# Reshaping a minibinder against a Fictibacillus transcriptional regulator

The target was a transcriptional regulator from Fictibacillus, possibly one domain of a larger protein. Its binding site was a mostly helical surface of hydrophobic side chains and glycines, bordered by loops with polar and charged residues.

Target sequence: MPLSDKQIKAMEQKREKILQQAIILFAEQGYESTTIAKVAKASGVSFGSVFTYFENKDQLFYHAVTEPLNTVFKVDLLDFDPEAEDLLAEIKSMIDNHIRIFIEMRTYLQLVVQVIGQHTKFPEPFKELDDFSIEFIQKLILIITNAQRRCVLEDSDADLTATAYLGFLLGIRLTFTDYAVSRIWEKLKIPAFQLLYPKR

Starting binder, 75 residues: EEEEEEEEMERIRERMEVLEFNKEMLREYLRDNGGNEGARRVLRRQIRAAELILREARRKLERIRRRMRRRRRRR

In silico complex, binder last:
Amino acid sequence: MPLSDKQIKAMEQKREKILQQAIILFAEQGYESTTIAKVAKASGVSFGSVFTYFENKDQLFYHAVTEPLNTVFKVDLLDFDPEAEDLLAEIKSMIDNHIRIFIEMRTYLQLVVQVIGQHTKFPEPFKELDDFSIEFIQKLILIITNAQRRCVLEDSDADLTATAYLGFLLGIRLTFTDYAVSRIWEKLKIPAFQLLYPKR
Amino acid sequence: EEEEEEEEMERIRERMEVLEFNKEMLREYLRDNGGNEGARRVLRRQIRAAELILREARRKLERIRRRMRRRRRRR
């Protein structure tokens, strides 16, 4: 009742701008070097305006890690069907999508790598990332197992294969931090597919 | 039949190359960031998975090679 739809939208746009600038600064400069004052300046807002939306730097960092995780990253990475009629096509599409996400979300994934590397400093955002990794691996195991049952993939330990596949995606991110996405993207699809052990 | 076995060995070797490369990338990252217990645990799980697959892949290649040698001797 006190706020109009227009006012609510304006607040959400401002909050999102602050959050996006925080993601960039945390990813590029690290947690310690990023201050509320720097985030405010980058966002074009007053120091006090940041506190309208985020109680402190720890809360801002938590949301910088977890909101893209839950709204984009998780949704897009889990967007495959282990029960698809054509599992070979589904797996190829899944790989294409995963490699694209890991290349295109470079800034966010730089932030994720920091949380993984310093998880004792960031136990709450790390728990969110770890819970997602378990869910992701479980869904990968399901599509791999189904593909093995349908003779699309060779028989191999599905848990180990799913775990190694996630390791491959993480390895891409850790190795190719500054490369252009064009031709390297196409070349990464083949080894990702080979890792899953296709029959053909 | 001989062509199928050769193709299978090539797929195994290709898979092994991917896993060896990925394992080395993760080990390199761990050397630079290995003072953090959680990072070690997370990445060591990935490395261990690759190691176990590689061990099974080597055993599978040896079994195929033995089968091919026995078939050639019977000719």

Nothing here was measured: all structures and outcomes were computed predictions.

The binder's first helix ran from target Glu154 and Tyr197, past Leu195 and Phe168, to Leu174. Its second helix returned along target Gly167, Thr163 and Leu160. Each candidate added several binder mutations to the running best and was compared with it.

## Both helices and the surface around target Gly167

The first candidate, Val18Ala, Leu26Pro, Asn36Val and Leu52Gly, was strongly disfavored by the calculation. No reliable pose emerged. Binder Val18 had rested on target Phe168, Pro191 and Leu195, Leu52 had touched target Leu160, and loop residue Asn36 had hydrogen-bonded to the backbone of target Gly117. Lost packing and the poor helix propensity of proline and glycine were plausible causes.

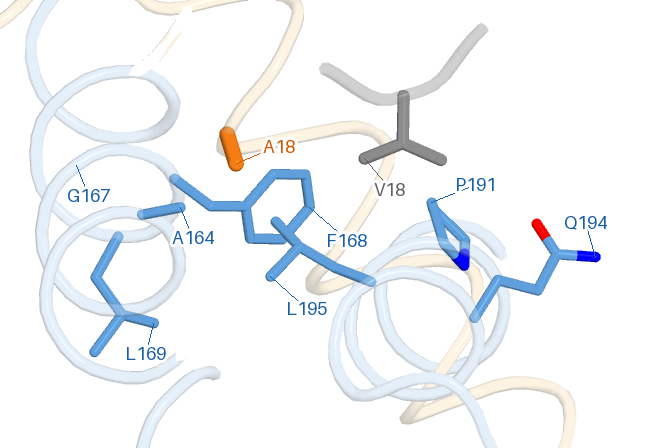
Val18Ala laid onto the earlier pose, with the old side chain gray, the new one orange, and target residues including Phe168, Pro191 and Leu195 blue. Only one of the repeated predictions is pictured each time, with dashes for its possible hydrogen bonds; some don't hold up in repeat predictions, and the text doesn't count them.

The calculation also strongly disfavored Arg11Trp, Arg15Tyr, Asn22Trp and Ala49Phe, leaving the binder's placement uncertain. On the first helix, Arg11 had formed a salt bridge with target Glu154, while Arg15 had hydrogen-bonded to target Ser156, Thr161 and the Leu195 backbone. Aromatic rings probably could not reproduce that network, and may have crowded binder positions 22 and 49.

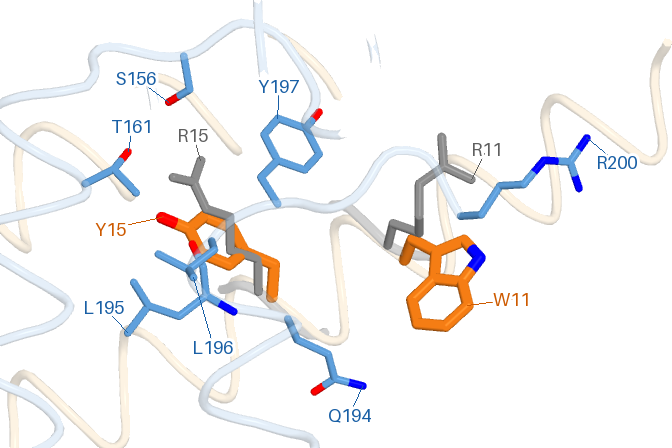
Arg15Tyr and Arg11Trp on the earlier pose, near target Ser156, Thr161 and Tyr197.

Asn22Glu with Gln46Asn was favored by the calculation and became the running best. At binder position 22, a hydrogen bond to the target backbone moved from Gly167 to Phe168, and the longer glutamate also lay against target Ala164. On the second helix, the shorter Asn46 bonded to the backbone of target Thr163 instead of Gly167. Binder Phe21 gained contact with target Phe176, and binder Met25 with target Phe168 and Ile172, suggesting that the pair seated nearby hydrophobic residues more closely.

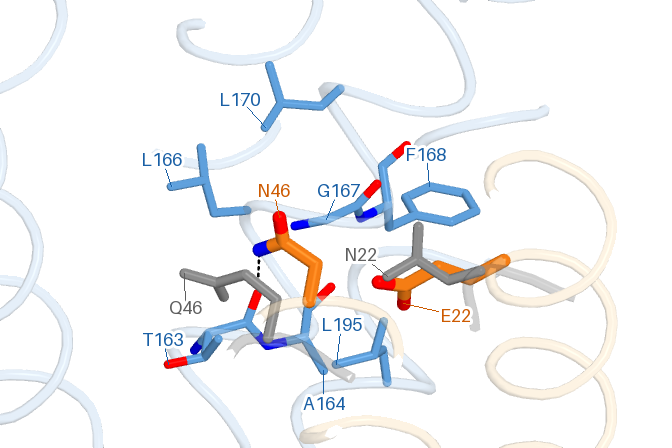
Asn22Glu and Gln46Asn beside target Thr163, Ala164, Gly167 and Phe168.

Met25Phe, Leu26Met, Asn46Gly and Lys60Leu together were heavily disfavored. Binder Phe25 reached further, to target Thr175 and Phe176, and Met26 traded target Gly171 for Phe168. However, binder positions 46 and 60 lost their hydrogen bonds to target Thr163 and Tyr197, while Ile12 and Glu14 lost contact with target Tyr197 and Gln194. Extra central packing apparently did not repay those losses.

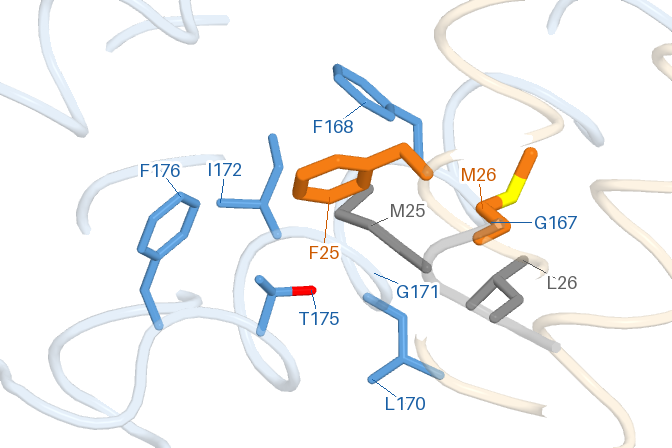
Met25Phe and Leu26Met near target Phe168, Gly171 and Phe176.

Next came Glu14Thr, Met25Ser, Ala50Leu and Ile53Asn, which the calculation disfavored by a wide margin. It found no convincing pose. Binder Met25 had covered target Phe168, Gly171 and Ile172, and Ile53 had met target Leu160, so polar replacements probably suited these nonpolar patches poorly. Threonine may also have been too short to keep binder Glu14's hydrogen bond to target Gln194.

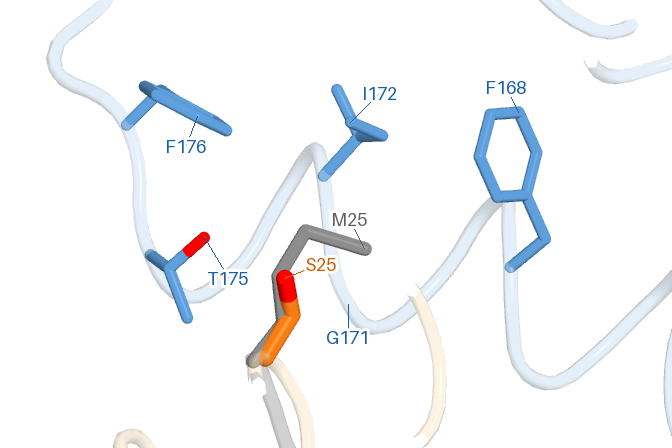
Met25Ser on the earlier pose, facing target Phe168, Gly171 and Ile172.

## The polar rim and the second helix

Arg11Met with Arg15His was strongly disfavored. Binder Met11 still touched target Glu154 and Arg200 but had no charge for the salt bridge. Binder His15 kept the hydrogen bond to the backbone of target Leu195 but lost those to Ser156 and Thr161, and neighboring binder residues Ile12 and Glu14 lost contacts too. This rim seemed to need arginine's reach and polar tip as well as packing.

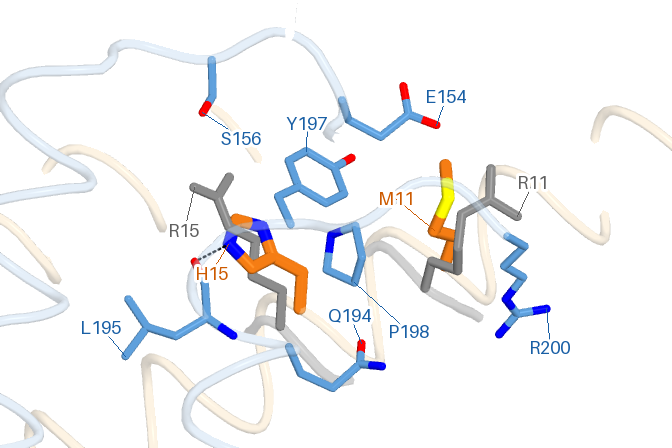
Arg15His and Arg11Met among target Glu154, Ser156, Leu195 and Tyr197.

The calculation sharply disfavored Leu26Val, Arg45Pro, Asn46Ser and Lys60Arg, and gave no dependable pose. Binder Arg45 had only grazed target Thr163, but proline, which lacks a backbone hydrogen-bond donor, could have distorted the second helix. Next door, serine may have fallen short of the target Thr163 backbone that Asn46 had reached.

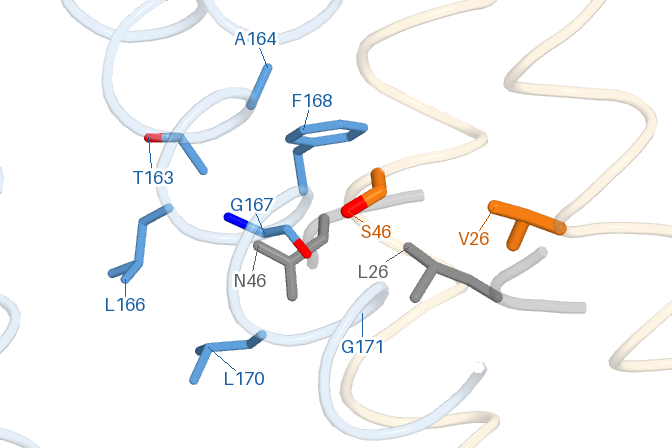
Asn46Ser and Leu26Val near target Thr163, Gly167 and Gly171.

A candidate carrying Ile12Trp, Gly38Phe, Arg45Leu and Ile53Phe was likewise heavily disfavored. Binder Ile12 and Ile53 had leaned on target Tyr197 and Leu160, respectively, and Gly38 had skimmed target Val113 and Gly117. The large rings may have crowded the interface, though without a trustworthy pose no clash could be located.

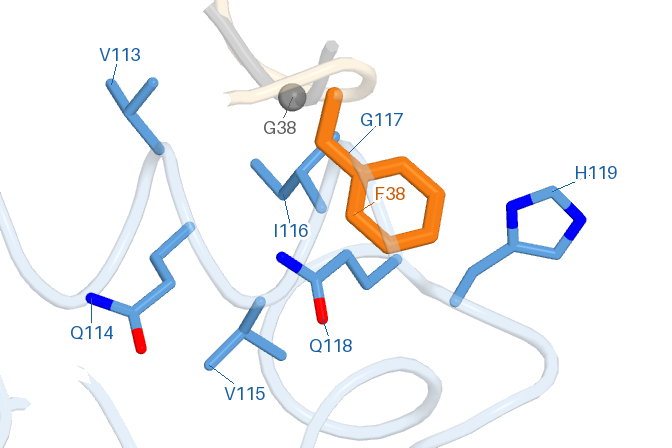
Gly38Phe on the earlier pose, beside target Val113, Ile116 and Gly117.

## The hydrophobic center and its edges

Leu19Ile, Phe21Asp, Glu22Arg and Met25Glu were strongly disfavored by the calculation, which could not place the binder with confidence. Binder Phe21 and Met25 had covered the patch around target Phe168, Ile172 and Phe176. Carboxylates there would have had to shed water against a nonpolar surface, a likely penalty, while arginine added bulk close to the target backbone.

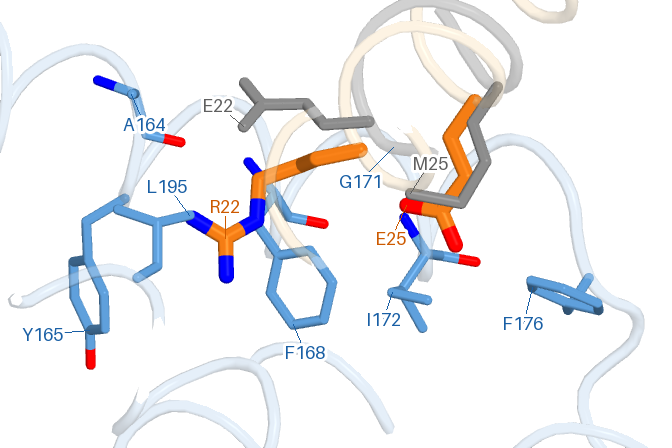
Glu22Arg and Met25Glu on the earlier pose, near target Ala164, Phe168 and Ile172.

The combination of Arg15Lys, Leu19Asn, Leu26Pro and Gly38Ala was greatly disfavored, with no settled pose. Lysine kept binder Arg15's charge but lacked its branched hydrogen-bonding group, and asparagine replaced a leucine that had rested on target Leu195. Proline in the first helix offered another explanation, so lysine could not be judged alone.

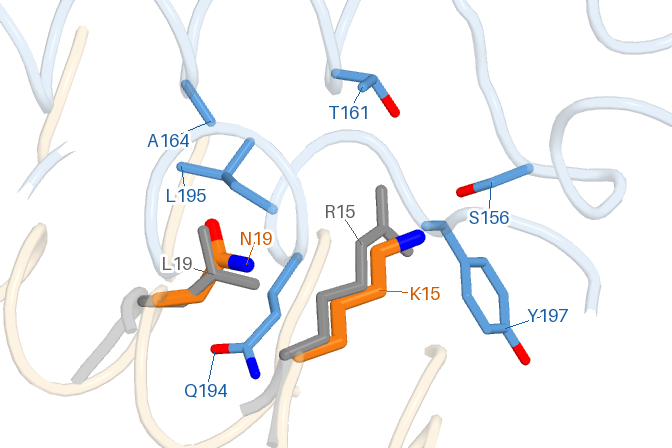
Arg15Lys and Leu19Asn on the earlier pose, by target Ser156, Thr161 and Leu195.

Arg41Gln with Ala49Ser was disfavored by a large margin, and its placement was unclear. On the binder's second helix, Arg41 had hydrogen-bonded to target His119, and Ala49 had nestled against target Leu160 and Thr163. Either the shorter reach of glutamine or a hydroxyl in that close contact could have been responsible.

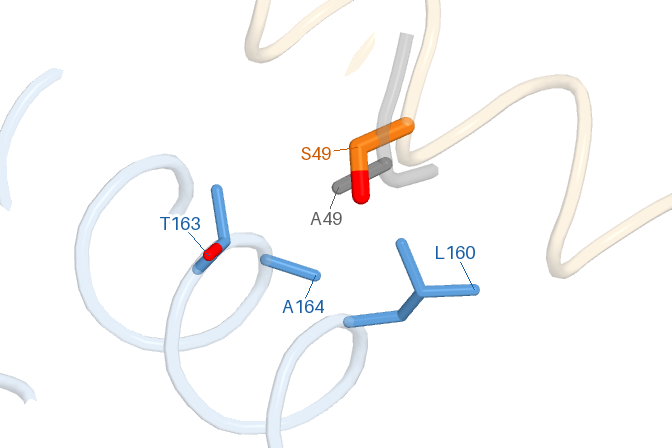
Ala49Ser on the earlier pose, against target Leu160, Thr163 and Ala164.

The calculation strongly disfavored Ile12Val paired with Leu26Lys, again without a reliable pose. Valine shortened a side chain that had touched target Tyr197. Binder Leu26 had lain over target Gly167 and Gly171, where lysine would probably have found nothing to balance its charge.

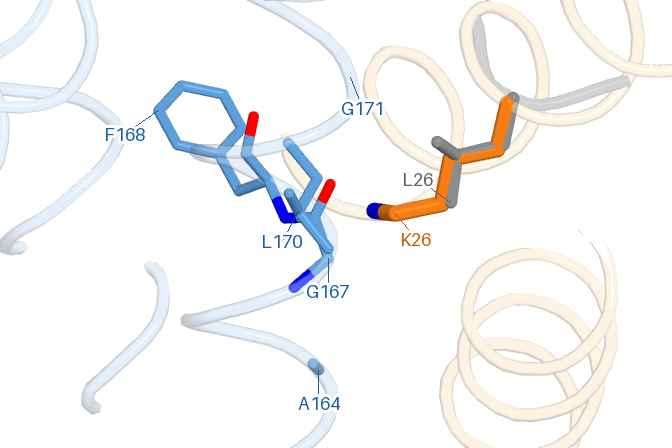
Leu26Lys on the earlier pose, over target Gly167, Phe168 and Gly171.

Arg15Ile and Leu26Trp together were also heavily disfavored, and the modelled complex was uncertain. An isoleucine side chain could not supply binder Arg15's hydrogen bonds to target Ser156, Thr161 and Leu195. Tryptophan may have been too large for the space above target Gly167 and Gly171.

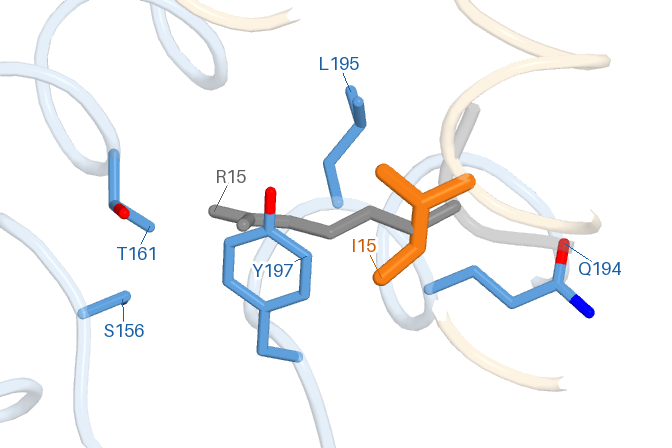
Arg15Ile near target Ser156, Thr161, Leu195 and Tyr197.

With Glu14Asn, Arg15Met, Val18Phe and Glu22Tyr, the binder was strongly disfavored and had no credible pose. Methionine removed the hydrogen-bonding tip of binder Arg15. The aromatic rings, facing target Phe168 and its neighbors, might also have pushed the first helix away.

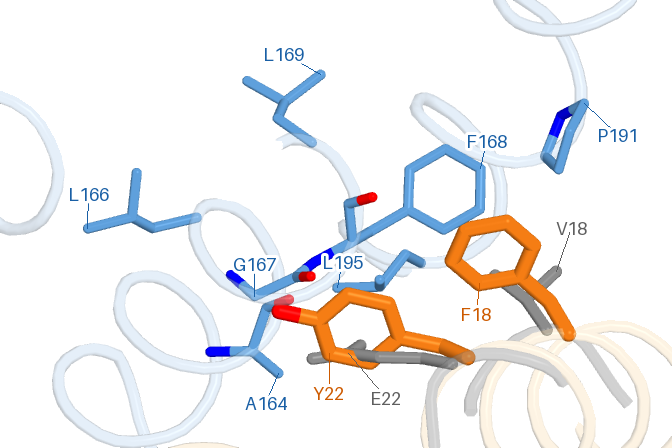
Glu22Tyr and Val18Phe on the earlier pose, near target Phe168, Pro191 and Leu195.

The calculation favored Glu5Asp, Glu22Val, Ala39Met and Asn46His, which were carried into the running best. Binder Met39 lay against target Val113, Ile116 and Gly117, where alanine had only brushed Val113. Binder His46 kept the hydrogen bond to the backbone of target Thr163, added one to that of Gly167, and reached Leu166 and Leu170. Binder Val22 gave up a hydrogen bond but stayed against target Gly167 and Phe168, while position 5 still made no lasting contact. The added packing probably outweighed binder Met25 losing target Phe168 and binder Leu43 losing target Leu170, though no single mutation could be credited.

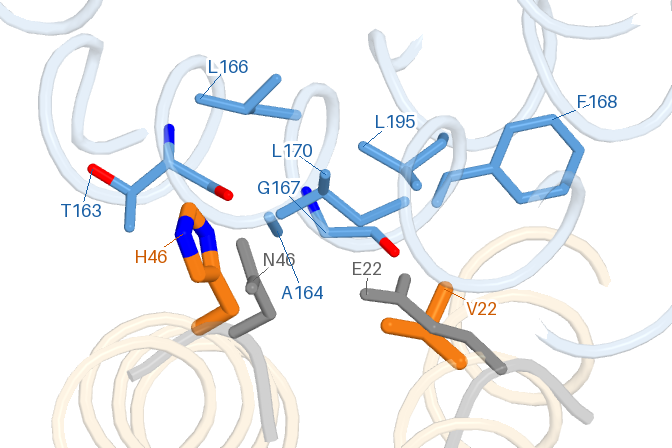
Asn46His and Glu22Val beside target Thr163, Leu166, Gly167, Phe168 and Leu170.

## The whole interface

The overall best design carried Glu5Asp, Asn22Val, Ala39Met and Gln46His relative to the start, and the calculation strongly favored it over that design, with a confidently predicted interface.

Final sequence: EEEEDEEEMERIRERMEVLEFVKEMLREYLRDNGGNEGMRRVLRRHIRAAELILREARRKLERIRRRMRRRRRRR

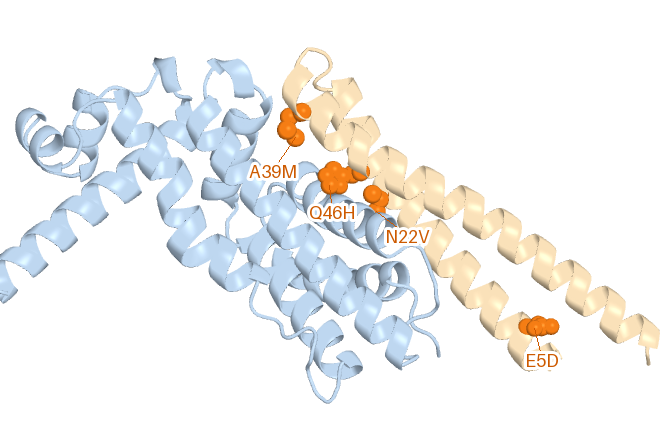
The final complex, with the target pale blue, the binder pale orange and side chains that differ from the start as orange spheres.

Because mutations always came in groups, preferences at single positions remained inferences. At the polar rim, the predictions favored keeping binder Arg11 for target Glu154 and binder Arg15 for target Ser156, Thr161 and the Leu195 backbone, supported by binder Glu14 and Lys60. Across the center, they favored nonpolar side chains at binder positions 18, 19, 21, 25 and 26. Position 22 accepted asparagine, glutamate or valine, whereas bulkier residues appeared only in disfavored candidates.

On the binder's second helix, the favored arrangement had Met39 against target Val113 and Ile116, His46 combining packing with hydrogen bonds to the target backbone, and small Ala49 joining Leu52 and Ile53 around target Leu160. The predictions argued against prolines within the helices, several large rings added at once, polar replacements for the binder's hydrophobic contacts, and giving up the arginines at the rim.